The target was a phage-like protein, or possibly one domain of it, with the sequence: MLVTYPALFYYDDTDGTEATYFVHFPDFEYSATQGEGISEALAMGSEWLGITVADLIESDGELPQPSDINSLSLIDNDPFKDDEDFVSTYDLDKSFISMVSVDVSEYLGSQEPIKKTLTIPKWADKLGREMGLNFSQTLTDAIADKKVQA

The starting design was an 83-residue minibinder: SELRDMLERLMDFTYASAVFEYDGRDYRLVMVRVNFSGRILFFLHVRDLDSGESAAFSAAEADDIDETVDKLVELLEEALEEF

Backbone model:
């Protein structure tokens, strides 16, 4: 159950003591995380996105439409551009914009399970057994996919 | 206060969350601490676990930790009272 949103990665080593990328998702207000180097920044972005989207799904919240990555810029989409008390400093040559994907199923909290009695066609039962599917998990994943696709 | 004690504990981590009770309702708070542009910034997201309503806000580190925590408590209480 993959979701994908663009993120802005601002390289900043002004402090020199911690992570080198500030990560912001323009489609999510107050979104922030950080990572040391590109690999950790991408991983932290995926984690933040997974937690946030799972929380929205579990609270019946609306998922924002992903922005068109081609319409974004580091300068115009700087979350602090209109904050008179904050001056963003970053190295534009090392900063970038990238799509971030995450499997949200890894972040969905397990609610107390309930028993559901269902009827499916014989061909579907046979096929699922031959494929070794977990029917409960398969149904749960399909429901989550419907919410994300909406 | 209980909110103050919670926030002081969470501020020690770059990423933290807590479930807490306020005025008889249960909430989840997520706080992220980042360094950016020579500043320490806190980004907070709070969700009412029953209604699903949420709020988000941020603050920069103040001159000292007590002032910073007081600022975060004020913003959090303001958000919780608007739910």
């Amino acid at each position: 159950m993959l979701v994908t949103y663009p993120a802005l990665f601002y390289y900043d080593d002004t402090d020199g003591t911690e992570a080198t990328y500030f990560v912001h998702f323009p489609d999510f207000e107050y979104s922030a995380t950080q990572g040391e180097g590109i690999s950790e920044a991408l991983a932290m972005g995926s984690e933040w996105l997974g937690i946030t989207v799972a929380d929205l799904i579990e609270s019946d919240g609306e998922l924002p439409q992903p922005s068109d990555i081609n319409s974004l810029s580091l300068i115009d989409n700087d979350p602090f551009k209109d904050d008179e008390d904050f001056v963003s400093t970053y190295d534009l040559d090392k900063s970038f914009i990238s799509m971030v994907s995450v499997d949200v199923s890894e972040y969905l909290g397990s609610q107390e399970p309930i028993k559901k009695t269902l009827t499916i066609p014989k061909w579907a039962d046979k096929l699922g057994r031959e494929m070794g599917l977990n029917f409960s998990q398969t149904l749960t994943d399909a429901i989550a996919d419907k919410k994300v696709q909406a | 206060s209980e909110l103050r004690d919670m926030l002081e504990r969470l501020m020690d981590f770059t990423y933290a969350s807590a479930v807490f009770e306020y005025d008889g309702r249960d909430y989840r708070l997520v706080m992220v601490r980042v360094n950016f542009s020579g500043r320490i910034l806190f980004f907070l997201h709070v969700r009412d676990l029953d209604s699903g309503e949420s709020a988000a806000f941020s603050a920069a580190e103040a001159d000292d930790i007590d002032e910073t925590v007081d600022k975060l408590v004020e913003l959090l209480e303001e958000a919780l009272e608007e739910f």

The site combined a target helix bearing Met44, Trp48, Ile51 and the acidic Asp55 and Glu58, a strand containing Thr33 and Gln34, and a set of aromatic residues including Phe22, Tyr30, Phe80 and Phe86. The binder met this surface mainly with its β-strands. All structures and binding effects described here were predicted by computation, and none was measured.

## Variant 1: positions 15 and 34

With Tyr15 to Phe and Val34 to Ala, the binder was predicted to hold the target less avidly than the starting design did. On the first strand, Tyr15 had touched target Ile51, whereas Phe also reached Met44, Glu47 and Trp48. On the second, Val34 had rested against target Phe22, Ala32, Thr33 and Gln34, of which Ala retained only Phe22. That loss may have outweighed the wider helix contact, and neither replacement was kept.

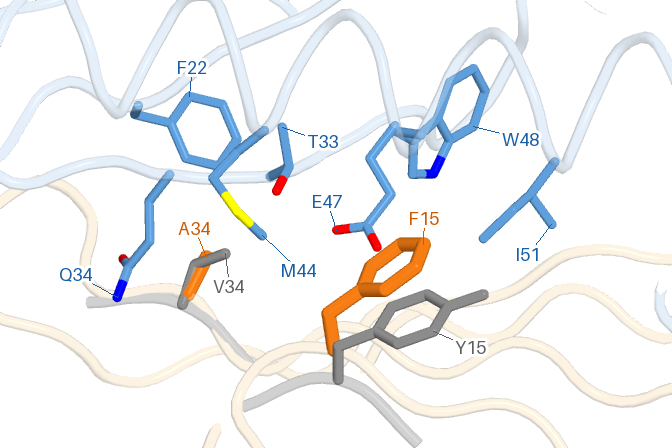
Tyr15 to Phe and Val34 to Ala, with old side chains gray, new ones orange, and target residues including Phe22, Gln34, Trp48 and Ile51 blue. Throughout, dashed lines are the polar contacts of just the one model drawn; the text follows the consensus of the predictions, so the two can differ.

## Variant 2: position 34

For Val34 to Ala alone, computed binding worsened. Ala still met target Phe22 and Gln34 but no longer Ala32 or Thr33. Although binder Val32 picked up the Ala32 contact, a methyl group apparently filled this space less well than branched valine, which was retained.

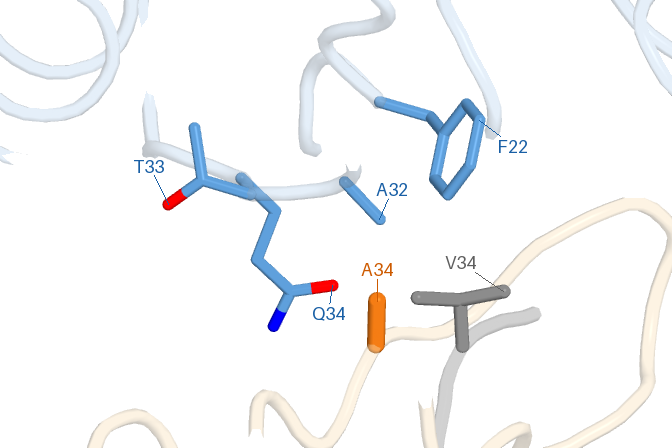
Val34 to Ala beside target Phe22, Ala32, Thr33 and Gln34.

## Variant 3: positions 34 and 45

If tested, Val34 to Thr with His45 to Ala was expected to fall far behind the starting design. No reliable bound arrangement emerged, so the new contacts were unknown. Thr introduced a hydroxyl where valine had met target Phe22, while Ala removed a third-strand ring that had lain against target Tyr30 and hydrogen-bonded to its backbone. Either could have contributed, and both were discarded.

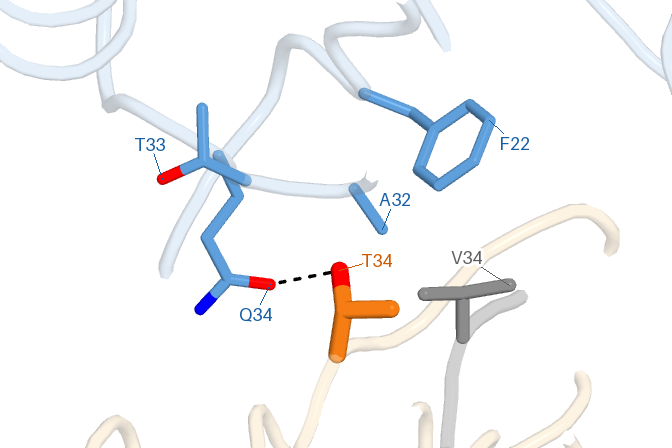
Val34 to Thr with target Phe22, Ala32, Thr33 and Gln34.

## Variant 4: positions 15 and 27

With Tyr15 to Ile and Tyr27 to Phe, the binder was predicted to bind more avidly. Ile15 kept the contact with target Ile51 and added Glu47 and Trp48, while position 27, on the second strand, made no lasting contact in either form. Binder Thr14 and Val30 now met target Met44 and Ile51 respectively, and binder Arg28 gained a salt bridge to Glu58. A compact hydrophobic residue at 15 plausibly seated the sheet better against the helix, although it was not tried alone. This variant became the working design.

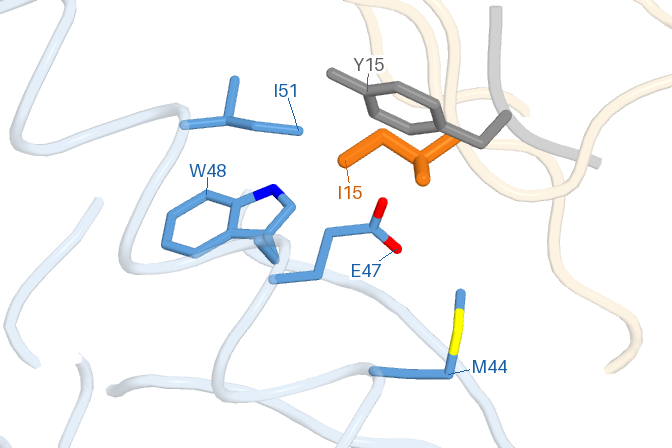
Tyr15 to Ile beside target Met44, Glu47, Trp48 and Ile51.

## Variant 5: position 47

In the case of Arg47 to Ile, modelled binding weakened. This third-strand arginine had formed a salt bridge with target Asp55 and a hydrogen bond with Ser59. Ile touched both, and Leu56 as well, but could supply neither polar interaction. Nonpolar contact seemed an inadequate substitute, so Arg47 stayed.

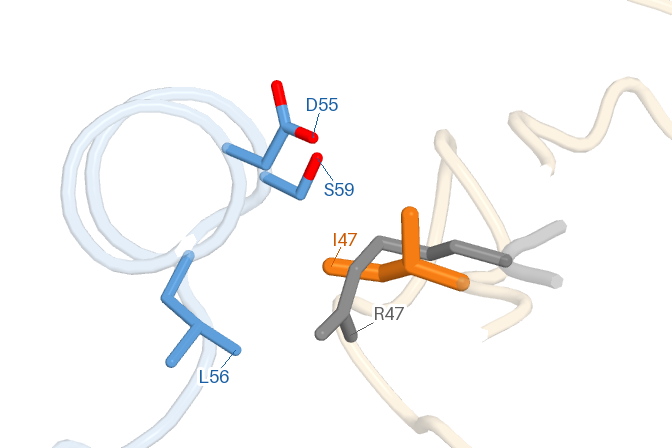
Arg47 to Ile beside target Asp55, Leu56 and Ser59.

## Variant 6: positions 33 and 47

Arg33 to Phe with Arg47 to Trp was expected to trail the working design by a wide margin. Position 33, on the second strand, only grazed target Gln34 before and after. Trp47 lay against target Asp55 but gave up the salt bridge and the contact with Ser59. This again suggested a need for charge at 47, though a cost from Phe33 could not be excluded. The pair was dropped.

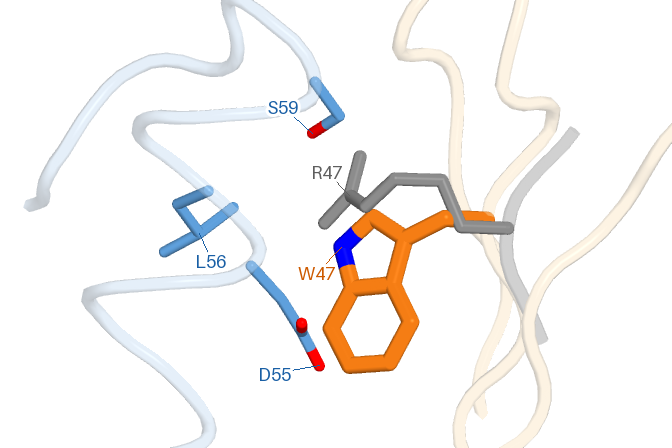
Arg47 to Trp near target Asp55, Leu56 and Ser59.

## Variant 7: positions 43 and 47

With Phe43 to His and Arg47 to Thr, the binder was predicted to bind far less avidly, and it could not be placed on the target with confidence. Phe43, on the third strand, had covered target Tyr30 and Ala32. A more polar ring there, together with a short, neutral Thr47 unable to form a salt bridge to target Asp55, may have weakened separate parts of the interface at once. Neither was adopted.

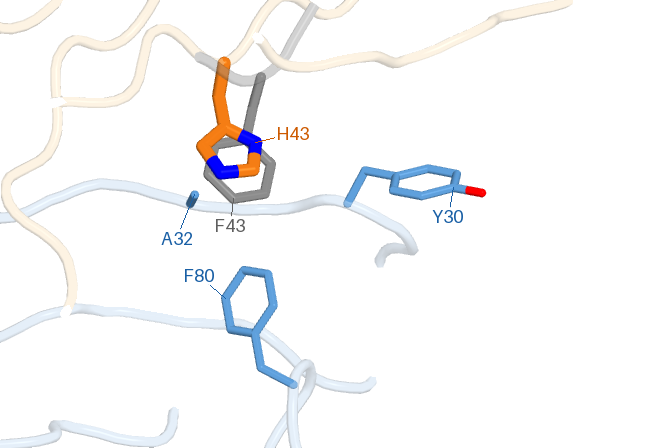
Phe43 to His with target Tyr30, Ala32 and Phe80.

## Variant 8: positions 30 and 35

When it came to Val30 to Ile and Asn35 to Arg, both on the second strand, computed binding improved. The larger Ile30 extended its contact from target Ile51 to Asp55. Arg35 preserved the backbone hydrogen bond to target Gln34 and added a salt bridge with Asp15. Fuller packing and charge pairing were both plausible causes, and the replacements entered the working design together.

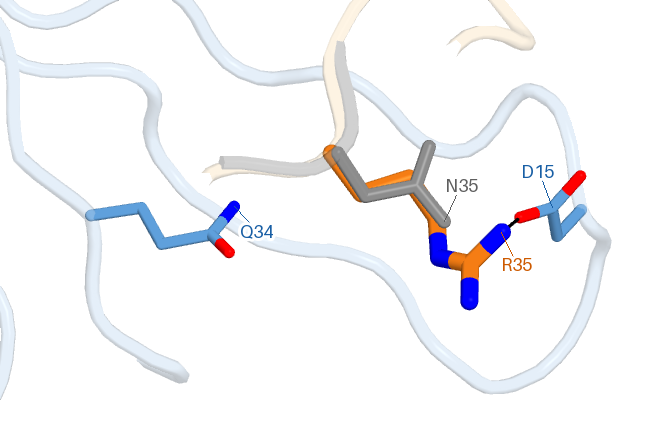
Asn35 to Arg beside target Asp15 and Gln34.

## Variant 9: position 17

If tested, Ser17 to Val was expected to come out ahead of the working design. The first-strand serine had made no persistent contact, whereas Val reached target Ile51. Valine favors β-strands, and here it probably extended the hydrophobic cover that binder Ile30 gave the same target residue. It was carried forward.

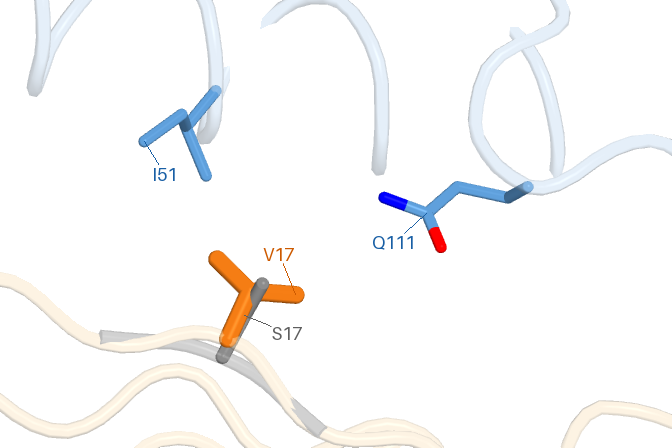
Ser17 to Val, with the old binder superimposed on the new pose, near target Ile51 and Gln111.

## Variant 10: positions 34 and 52

With Val34 to Thr and Gly52 to Trp, the binder was predicted to bind much as before. Thr, similar to valine in shape, still met target Phe22 and Gln34 and formed hydrogen bonds to Gln34 and the Thr33 backbone. On the fourth strand, Trp52 lay against target Glu58 and Ser59, where Gly had only brushed Ser59. The cost of burying a hydroxyl may have offset these gains, and neither replacement was kept. The apparent tolerance of Thr hinted that losing His45 had been the greater problem in variant 3.

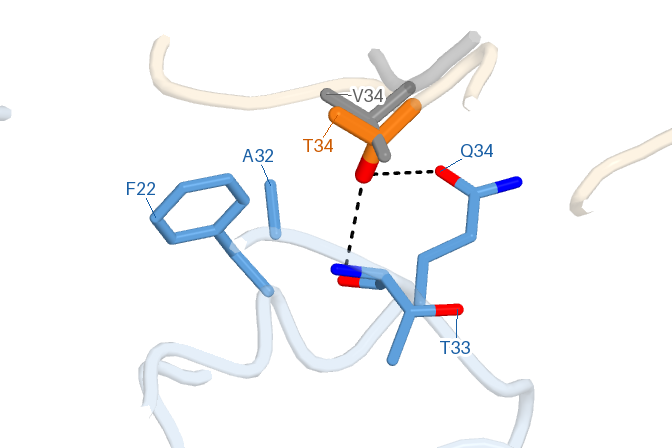
Val34 to Thr beside target Phe22, Ala32, Thr33 and Gln34.

## Variant 11: positions 35 and 39

For Arg35 to Glu with Arg39 to Lys, modelled binding stayed about where it was. Glu35 lost the salt bridge to target Asp15 but kept the backbone bond to Gln34. Lys39, on the third strand, remained against target Phe86 without arginine's hydrogen bond to the Asp85 backbone. The lost interactions thus seemed to matter little, which pointed indirectly to Ile30 in variant 8. Both arginines were retained.

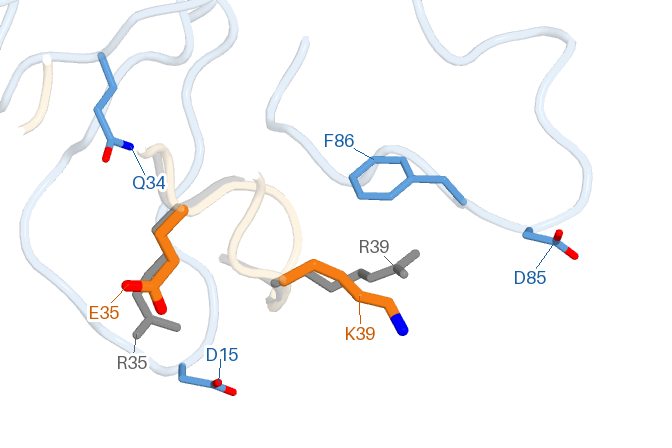
Arg35 to Glu and Arg39 to Lys with target Asp15, Gln34, Asp85 and Phe86.

## Variant 12: position 41

Leu41 to Ala was expected to finish behind the working design. From the third strand, Leu had reached the rings of target Phe80 and Phe86, while Ala had no stable contact. Binder Phe43 now touched Phe80, but apparently could not make up for the missing hydrophobic bulk. Leu41 stayed.

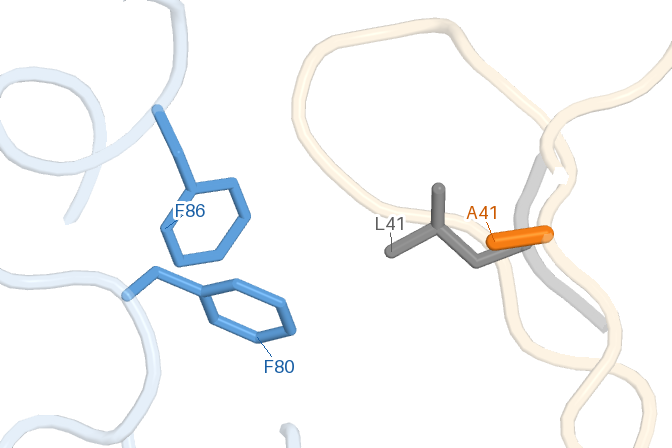
Leu41 to Ala beside target Phe80 and Phe86.

## Variant 13: positions 11 and 66

With Met11 to Ile and Asp66 to Glu, predicted affinity was essentially unchanged. These residues lay in the binder's first and second helices and did not consistently touch the target in either form, which probably explained the result. Neither replacement was carried forward.

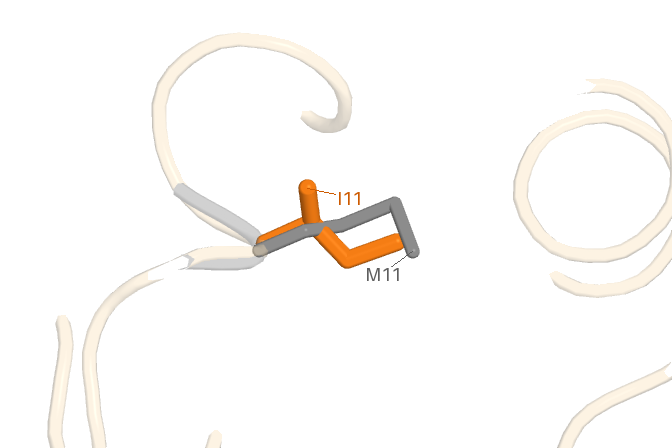
Met11 to Ile, with no target residue near enough to be drawn.

## Variant 14: position 28

As for Arg28 to Lys, computed binding held roughly level. The second-strand arginine had formed salt bridges with target Asp55 and Glu58, whereas Lys paired only with Asp55. A positive charge near Asp55 appeared sufficient, and the working design kept Arg28.

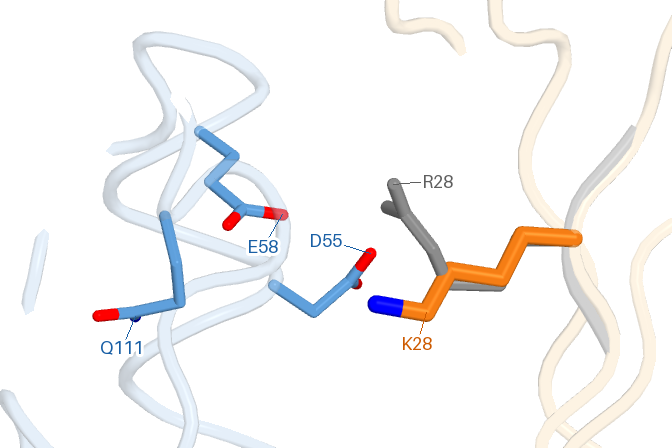
Arg28 to Lys near target Asp55, Glu58 and Gln111.

## Variant 15: positions 43 and 47

If tested, Phe43 to Ser with Arg47 to Phe was expected to fall far short of the working design. Ser43 traded packing against target Tyr30 and Ala32 for a hydrogen bond to the Tyr30 backbone. Phe47 touched target Asp55 and Leu56 but lost the salt bridge and the bond to Ser59. The pair probably failed by removing a ring from a nonpolar surface and a charge from an acidic one, and it was discarded.

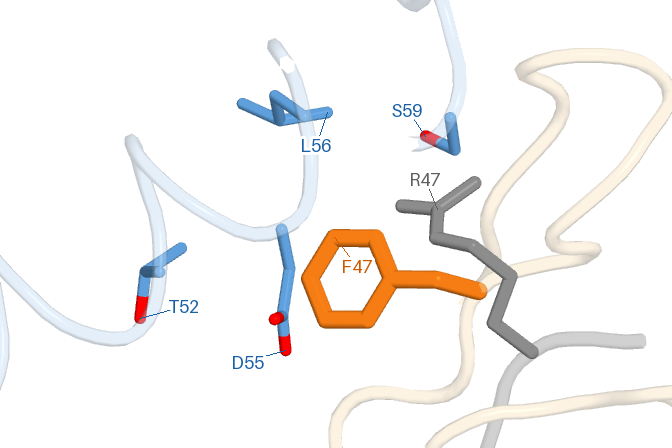
Arg47 to Phe near target Thr52, Asp55, Leu56 and Ser59.

## Variant 16: positions 28 and 56

With Arg28 to His and Ala56 to Tyr, the binder was predicted to bind less avidly. His28 offered a hydrogen bond to target Asp55 in place of the salt bridges. On the fourth strand, Tyr56 met target Tyr30 as Ala had, but binder His45 lost its packing on that ring and its bonds to the Glu29 and Tyr30 backbone. Lost charge, crowding or both may have been responsible, and neither replacement was kept.

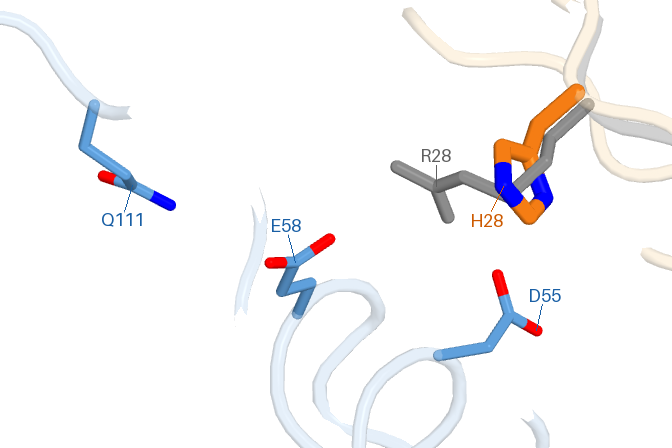
Arg28 to His near target Asp55, Glu58 and Gln111.

## The resulting design

The best design was variant 9, which carried Tyr15 to Ile, Ser17 to Val, Tyr27 to Phe, Val30 to Ile and Asn35 to Arg. It was predicted to bind far better than the starting design, through a confidently modelled interface, and its sequence was: SELRDMLERLMDFTIAVAVFEYDGRDFRLIMVRVRFSGRILFFLHVRDLDSGESAAFSAAEADDIDETVDKLVELLEEALEEF

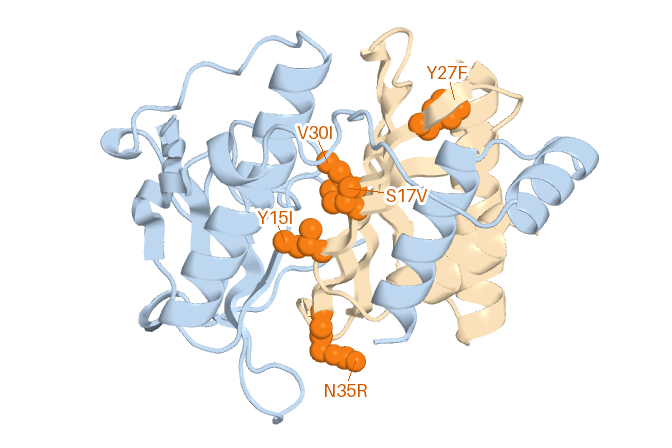
The final complex, with the target pale blue, the binder pale orange and side chains that differ from the start as orange spheres.

The predictions favored branched hydrophobic residues at binder positions 15, 17 and 30, against the target helix around Trp48 and Ile51. They also favored positive charge facing target Asp55, from Arg at 47 and Arg or Lys at 28. Elsewhere they favored a valine-sized residue at 34 against target Phe22, Leu41 against Phe80 and Phe86, and, on the evidence of paired replacements only, Phe43, His45 and a small residue at 56 around target Tyr30. Binder Phe36 and Ser37 made extensive contacts around target Phe86 but were never varied. The changes to avoid, by these predictions, were truncating positions 34 or 41 to alanine and removing positive charge opposite target Asp55, even in exchange for new nonpolar contact.